Designing a minibinder for an Asgard group Amphi-Trp domain-containing protein

A lone tryptophan marks the binding site on this target, an Amphi-Trp domain-containing protein from the Asgard group. It sits in a long strand that pairs with the first strand of a 68-residue minibinder. The binder's second and third strands pair with other target strands, and its helix lies against the target's helix. Every structure and binding effect described here is a computational prediction, not a measurement.

Target sequence: MDIDQFEFEEELTQNALADLLEKVADEIRKGESLELPMPSLREGVITLPLNEPIETGIEVKLRKSKIRLNIALGWTRFDFAEVGD

Starting binder: GEEEENFFLSIVIDFDEDTSSLRIVAVRGEDFPLRRPFRLSAEELAEILREFLERFRERLRERARERQ

Predicted structure:
Amino acid sequence: MDIDQFEFEEELTQNALADLLEKVADEIRKGESLELPMPSLREGVITLPLNEPIETGIEVKLRKSKIRLNIALGWTRFDFAEVGD
Amino acid sequence: GEEEENFFLSIVIDFDEDTSSLRIVAVRGEDFPLRRPFRLSAEELAEILREFLERFRERLRERARERQ
Repeated sequence: MDIDQFEFEEELTQNALADLLEKVADEIRKGESLELPMPSLREGVITLPLNEPIETGIEVKLRKSKIRLNIALGWTRFDFAEVGD
Repeated sequence: GEEEENFFLSIVIDFDEDTSSLRIVAVRGEDFPLRRPFRLSAEELAEILREFLERFRERLRERARERQ
């Protein structure tokens, strides 16, 4: 079974992060696709086709003076998803 | 089916007072590993995310006022 994995990590201002999360929530509500920053790709984004139901896990951990939030989402889709041009 | 795909997305955010570290991992071809997932509609999920964001922004404003 082939597994494709895409990963992006970067420091953001908290305002930029809030804008990203708000965009994610809006796109999930529309239910068509989710666009995320992915600078390694030519378009700088990856677009994931959404489908319900969405399995969800949210975990919050305290580590010294930091808070770690992990939002894990999973779903199944029957159409081929394109990863940028 | 030939076009069936499982998607897993993990968004990990580490907060400090002034900065955040964001890590996004998107995986195609693996089942969702959580033991007790919530099965949500897109609208329910979006509302939970917005509620969390509103609480987080409120916390940040509170800390900024305490420093003034």

Each step edits the best binder so far, which I call the reference. Edits carry forward only when they improve on it.

1. F15I changes a first-strand ring that rests on target Leu17 and Ile67, and F52H changes a helix ring on target Leu69. The pair probably makes no difference to predicted binding, so the starting design stays. Ile15 keeps only its backbone hydrogen bond to target Ile67, and His52 just grazes target Ile58 and Val60. Neither ring seems essential.

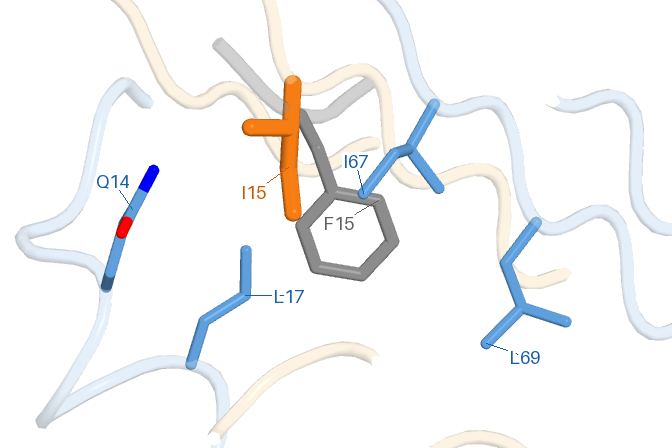
F15I, with the old side chain in gray, the new one in orange, and target Gln14, Leu17, Ile67 and Leu69 in blue. Throughout, dashed lines are the polar contacts of just the one model drawn; the text counts only contacts that most of the models share.

2. D14L replaces a first-strand aspartate salt-bridged to target Arg68, while L22K replaces a second-strand leucine lying against target Leu12 and Leu20. Against the reference, this variant loses on predicted affinity and is dropped. The complex cannot be modelled reliably, so the new contacts are unknown. Losing a charge pair could hurt, as could placing lysine among leucines.

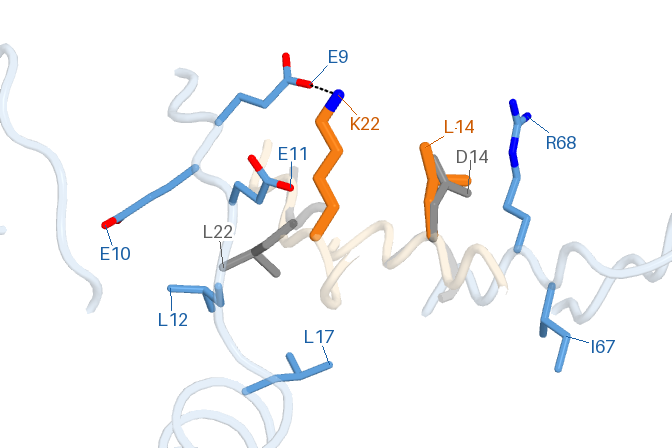
L22K and D14L, with target Glu10, Leu12, Leu17 and Arg68.

3. S20P alters a loop serine whose backbone bonds to target Leu12. With the reference as the baseline, predicted affinity stays level, and the edit is set aside. Proline keeps that bond and adds contact with target Gln14 and Leu17, so extra contact does not guarantee a gain.

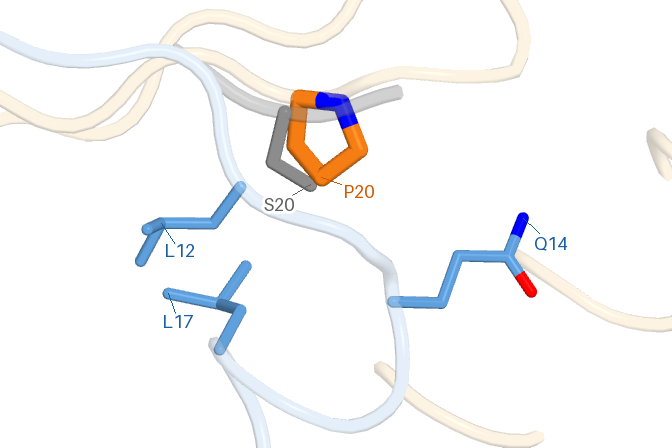
S20P beside target Leu12, Gln14 and Leu17.

4. V27A trims a second-strand valine on target Gln5. In the helix, A46V enlarges an alanine facing target Ala25 and Arg29, and F56L replaces a ring that skims target Gln14. Together they probably leave modelled binding unchanged, and none is kept. Ala27 and Val46 retain the same partners, while Leu56 reaches target Ile67. Binder Leu9 loses some packing, which may offset any benefit.

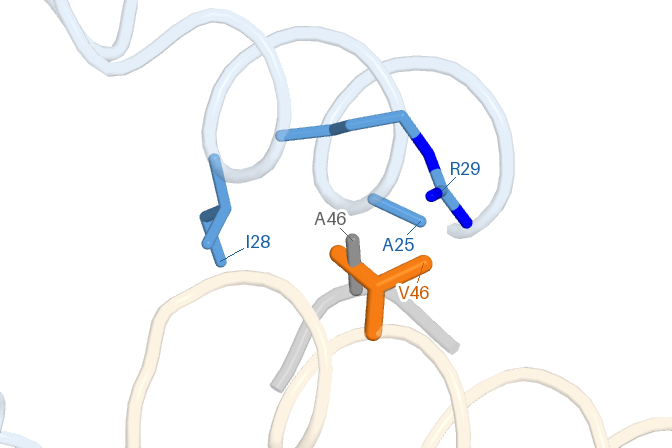
A46V with target Ala25, Ile28 and Arg29.

5. E3D shortens a first-strand residue paired with target Asp79, and I24V shortens a second-strand residue on target Leu36 and Pro37. R50M removes a helix arginine bridging target Glu22 and Asp26. The variant ties the reference on computed affinity and is not adopted. Asp3 sits near the like charge of target Asp79, Val24 keeps only backbone pairing, and Met50 leans on target Glu22 and Ala25. Relieving the old arginine's repulsion with target Arg29 may balance the losses.

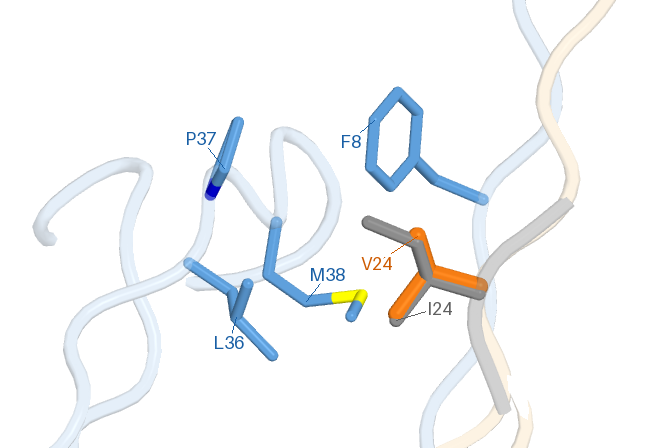
I24V near target Phe8, Leu36, Pro37 and Met38.

6. F38Y adds a hydroxyl to a third-strand residue backbone-bonded to target Thr56, and F56Y adds one to the helix ring near target Gln14. Predicted affinity holds at baseline, so the reference stands. Tyr38 now rests against target Thr56 and Tyr56 against Gln14, but these contacts with polar side chains apparently add little.

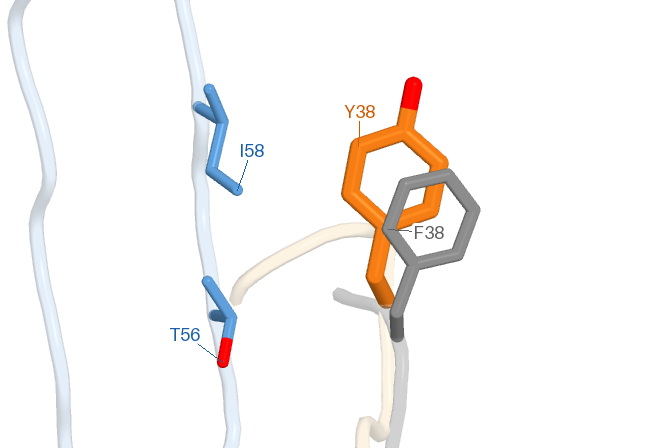
F38Y with target Thr56 and Ile58.

7. S10R puts a long, charged side chain where a first-strand serine hydrogen-bonds to target Asn70. It probably has no effect on predicted binding and is left behind. Arginine bonds to the same asparagine, while binder Val12 loses contact with it. The position seems to have room to spare.

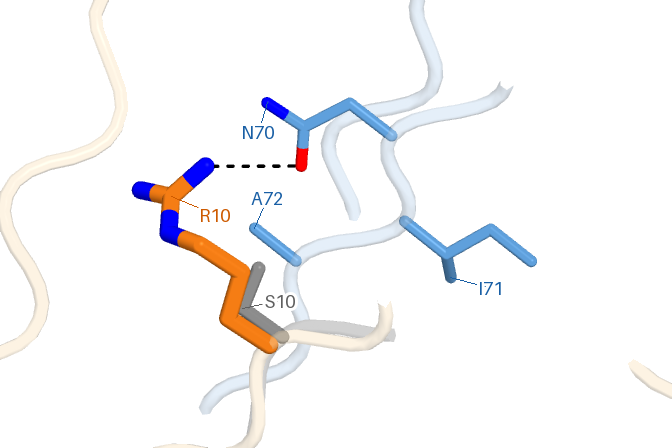
S10R across from target Asn70, Ile71 and Ala72.

8. D18L changes a loop residue that hardly reaches target Gln14, R23Y a second-strand arginine salt-bridged to target Glu7, and F52M the helix ring on target Leu69. Against the reference, modelled affinity is a tie, and nothing carries forward. Leu18 finds no lasting partner, Tyr23 hydrogen-bonds to target Glu7, and Met52 touches target Ile58 and Leu69. The latter two plausibly substitute for the old interactions.

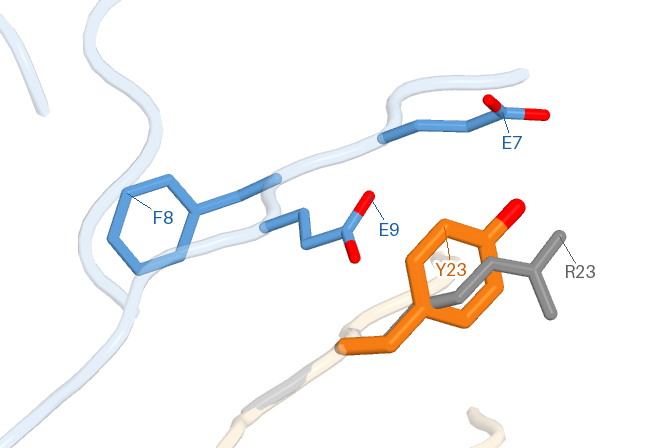
R23Y alongside target Glu7, Phe8 and Glu9.

9. S10L removes the first-strand hydroxyl that bonds to target Asn70. Affinity is expected to remain at baseline, so serine stays. Leucine trades the hydrogen bond for contact with target Ala72. With serine, arginine and leucine faring alike, this side chain appears to matter little.

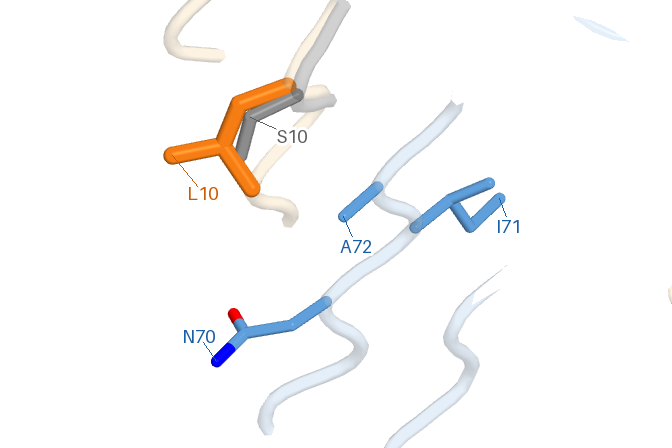
S10L with target Asn70, Ile71 and Ala72.

10. F15L replaces the first-strand ring on target Leu17 and Ile67, and L34I reshapes a loop leucine on target Thr56 and Gly57. The pair is predicted to improve binding and becomes the reference. Leu15 keeps both packing and backbone bonding with target Ile67, while Ile34 shifts to target Glu55, Ala72 and Leu73. That more hydrophobic seat may help, as may new contacts from binder Glu17 and Ser21, but neither edit can be credited alone.

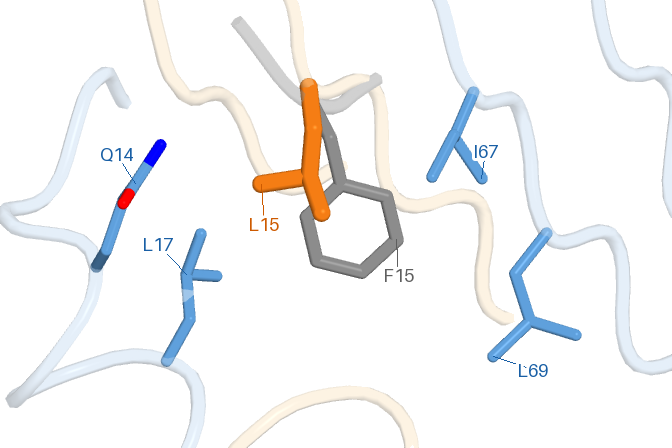
F15L among target Gln14, Leu17, Ile67 and Leu69.

11. E30M removes the charge from a loop residue on target Ile3, and L53I moves the branch of a helix leucine on target Ala18 and Glu22. The variant matches the reference on predicted affinity and is not kept. Met30 makes no consistent contact, and Ile53 settles on target Leu21 and Glu22. The helix seems to exchange one contact for a comparable one.

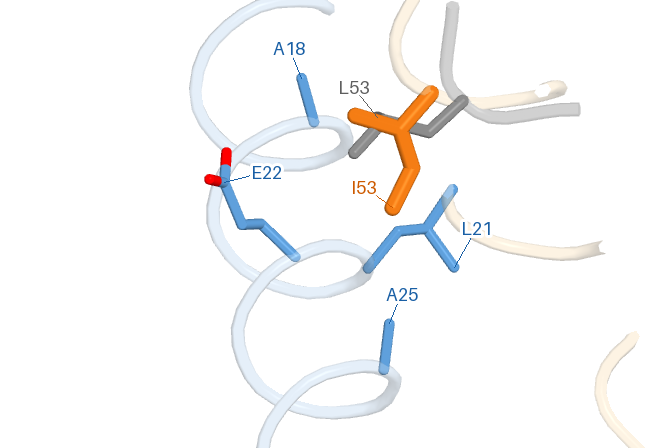
L53I facing target Ala18, Leu21, Glu22 and Ala25.

12. F38I replaces the third-strand phenylalanine whose backbone pairs with target Thr56. With the reference as the baseline, it raises predicted affinity and is carried forward. Ile38 makes the same backbone bond and nothing new, so the contacts do not explain the gain. Beta-branched residues favor strand geometry, which might steady this segment in a way that phenylalanine and tyrosine do not.

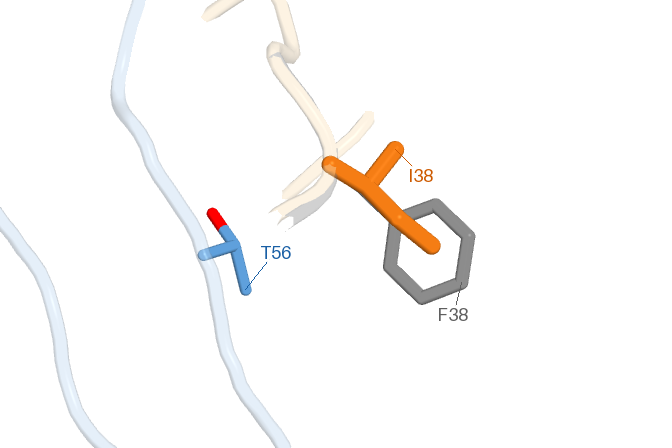
F38I next to target Thr56.

13. E4I and F7P both lie in the first strand, where Glu4 touches target Thr76 and Phe78, and Phe7 nestles against target Pro49, Trp75 and Arg77. They are predicted to impair binding severely and are discarded. Ile4 has no stable contact. Pro7 keeps a backbone bond to target Trp75 but loses Pro49, and binder Glu3 unpairs from target Asp79. Proline lacks an amide hydrogen and could fray the strand, though E4I may share the blame.

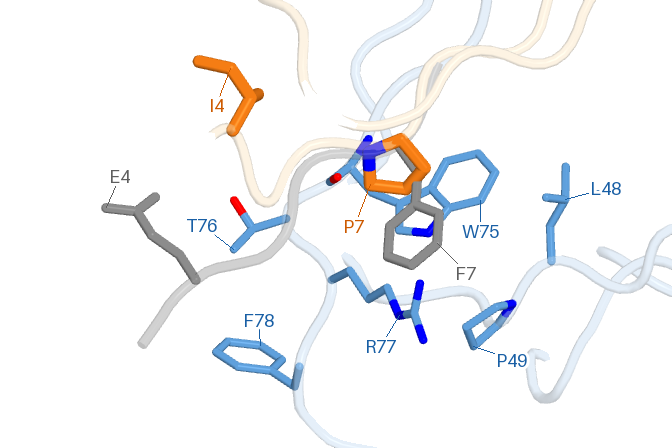
F7P and E4I, with target Pro49, Trp75, Thr76, Arg77 and Phe78.

14. E2K reverses a first-strand charge in faint contact with target Asp79, and I24Y enlarges the second-strand residue on target Leu36 and Pro37. Computed affinity ties with the reference, which stays. Lys2 remains peripheral, while Tyr24 adds packing with target Phe8 and Met38 and a hydrogen bond to the Pro37 backbone. Since the valine variant also ties, this position seems tolerant of size.

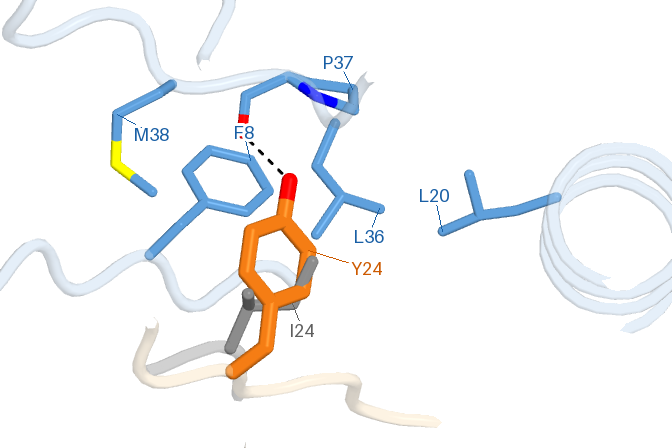
I24Y amid target Phe8, Leu20, Leu36, Pro37 and Met38.

15. E5I changes a first-strand glutamate backbone-paired with target Arg77, F7Y modifies the ring on target Pro49, Trp75 and Arg77, and S20P revisits the loop serine bonded to target Leu12. Predicted affinity rises above baseline, and all three enter the reference. Ile5 and Tyr7 keep the old contacts, Pro20 lies along target Leu12, Thr13 and Gln14, and binder Asp16 gains a salt bridge to target Lys66. Proline alone ties in step 3, so the gain may come from the strand edits or from the combination.

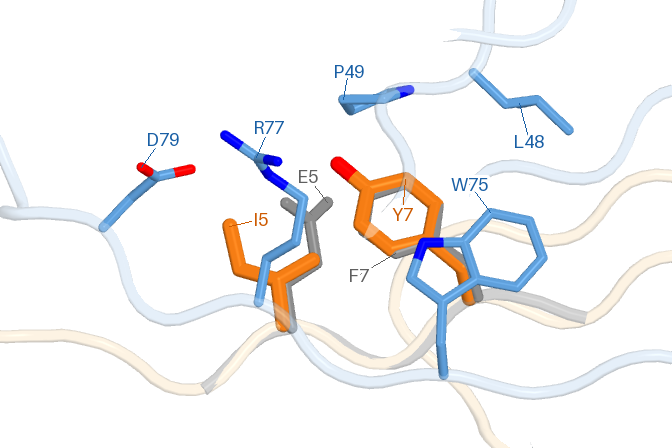
F7Y and E5I, with target Leu48, Pro49, Trp75, Arg77 and Asp79.

16. I11L alters a first-strand residue paired with target Ile71, V27M the second-strand valine on target Gln5, and L60H a helix leucine on target Gln14. The set is expected to weaken binding greatly and is rejected. Leu11 keeps its backbone bond, Met27 adds target Ile3, and His60 hydrogen-bonds to target Gln14. Elsewhere, binder Leu9 and Ile34 lose target Trp75 and Ala72, respectively. Removing two beta-branched residues might loosen the sheet, but no single cause is isolated.

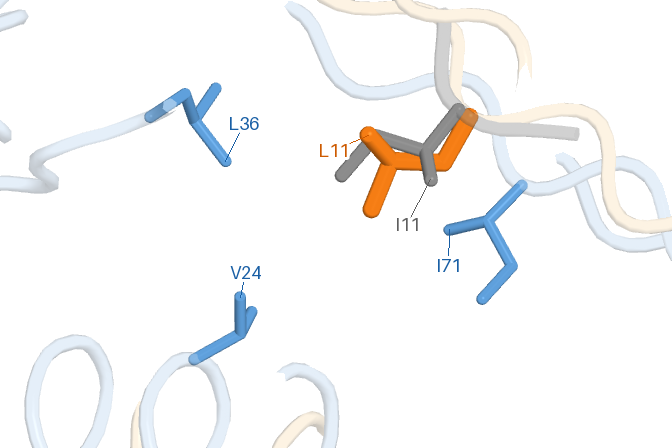
I11L with target Val24, Leu36 and Ile71.

17. L49V shortens a helix leucine that contacts target Leu21 and Ala25. Against the reference, it loses on predicted affinity, so leucine stays. Val49 reaches only Ala25, and salt bridges from binder Glu47 to target Arg29 and binder Arg57 to target Asp19 disappear. Valine's shorter reach and poorer fit to helical geometry likely disturb how the helices meet.

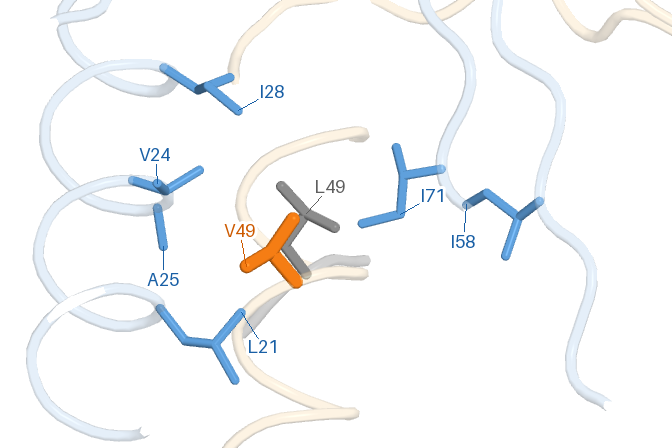
L49V opposite target Leu21, Val24, Ala25 and Ile28.

18. A46G strips the methyl group from a helix alanine touching target Ile28 and Arg29. It lowers modelled affinity from baseline and is dropped. Glycine only brushes the target helix, and binder Ala42 also loses target Ile28. Given that valine is tolerated in step 4, the likely trouble is lost packing together with glycine's flexibility.

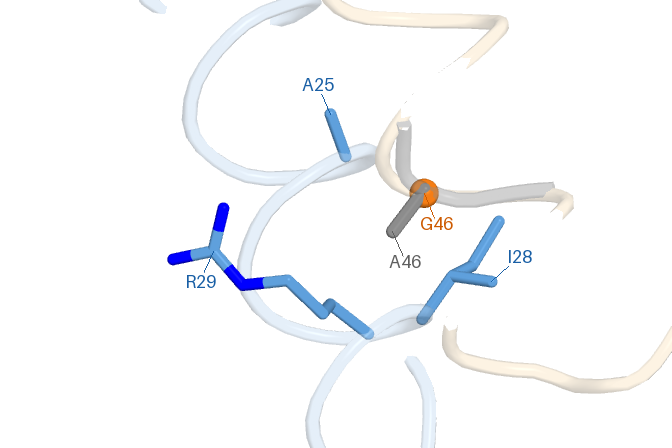
A46G beside target Ala25, Ile28 and Arg29.

19. N6S shortens a first-strand asparagine hydrogen-bonded to target Thr76, and F8L replaces a nearby ring on target Ala72. The pair is predicted to impair binding, and the reference is unchanged. Ser6 and Leu8 make only glancing contact along target Leu73 to Thr76. Both seem too small to maintain the old interactions, though either edit could account for the loss.

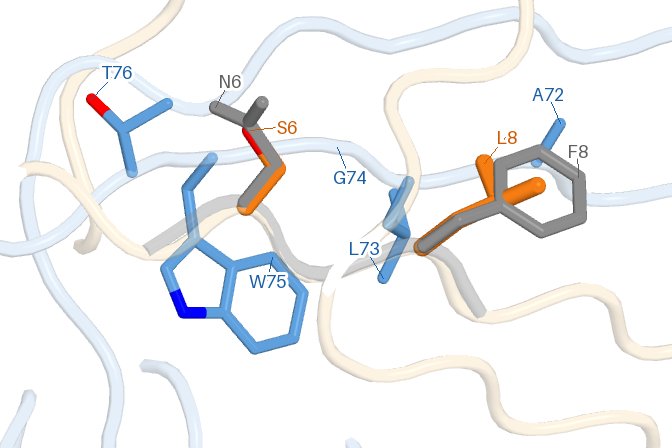
F8L and N6S along target Ala72, Leu73, Gly74, Trp75 and Thr76.

The best design is the one from step 15, which carries E5I, F7Y, F15L, S20P, L34I and F38I. It is predicted to bind far better than the start, and its interface is modelled with confidence.

Final binder: GEEEINYFLSIVIDLDEDTPSLRIVAVRGEDFPIRRPIRLSAEELAEILREFLERFRERLRERARERQ

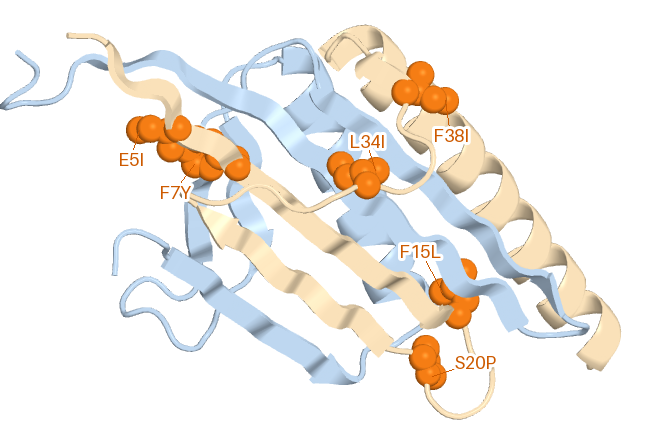
The final complex, with the target in pale blue, the binder in pale orange and the side chains that differ from the start as orange spheres.

For this target, the predictions favor extensive backbone pairing by all three binder strands, apparently helped by beta-branched residues. The case is clearest for Ile38 and only suggestive for Ile5, Ile11 and Val27. Around target Trp75, they favor an aromatic ring at binder position 7, flanked by Asn6, Phe8 and Leu9. Aliphatic side chains suit binder positions 15, 22 and 34, and proline fits the loop at 20.

Against the target helix, the predictions favor leucine's reach at binder position 49 and at least a methyl group at 46. Binder Asp14, Asp16, Arg28 and Arg57 meet opposite charges on the target, although the salt bridges from Arg23 and Arg50 appear replaceable. Binder positions 10, 24, 52 and 56 accept varied side chains. Avoid shrinking positions 46 and 49. On the less direct evidence of combined edits, also avoid proline within the first strand, smaller side chains at 6 and 8, and a charge at 22 among the target's leucines.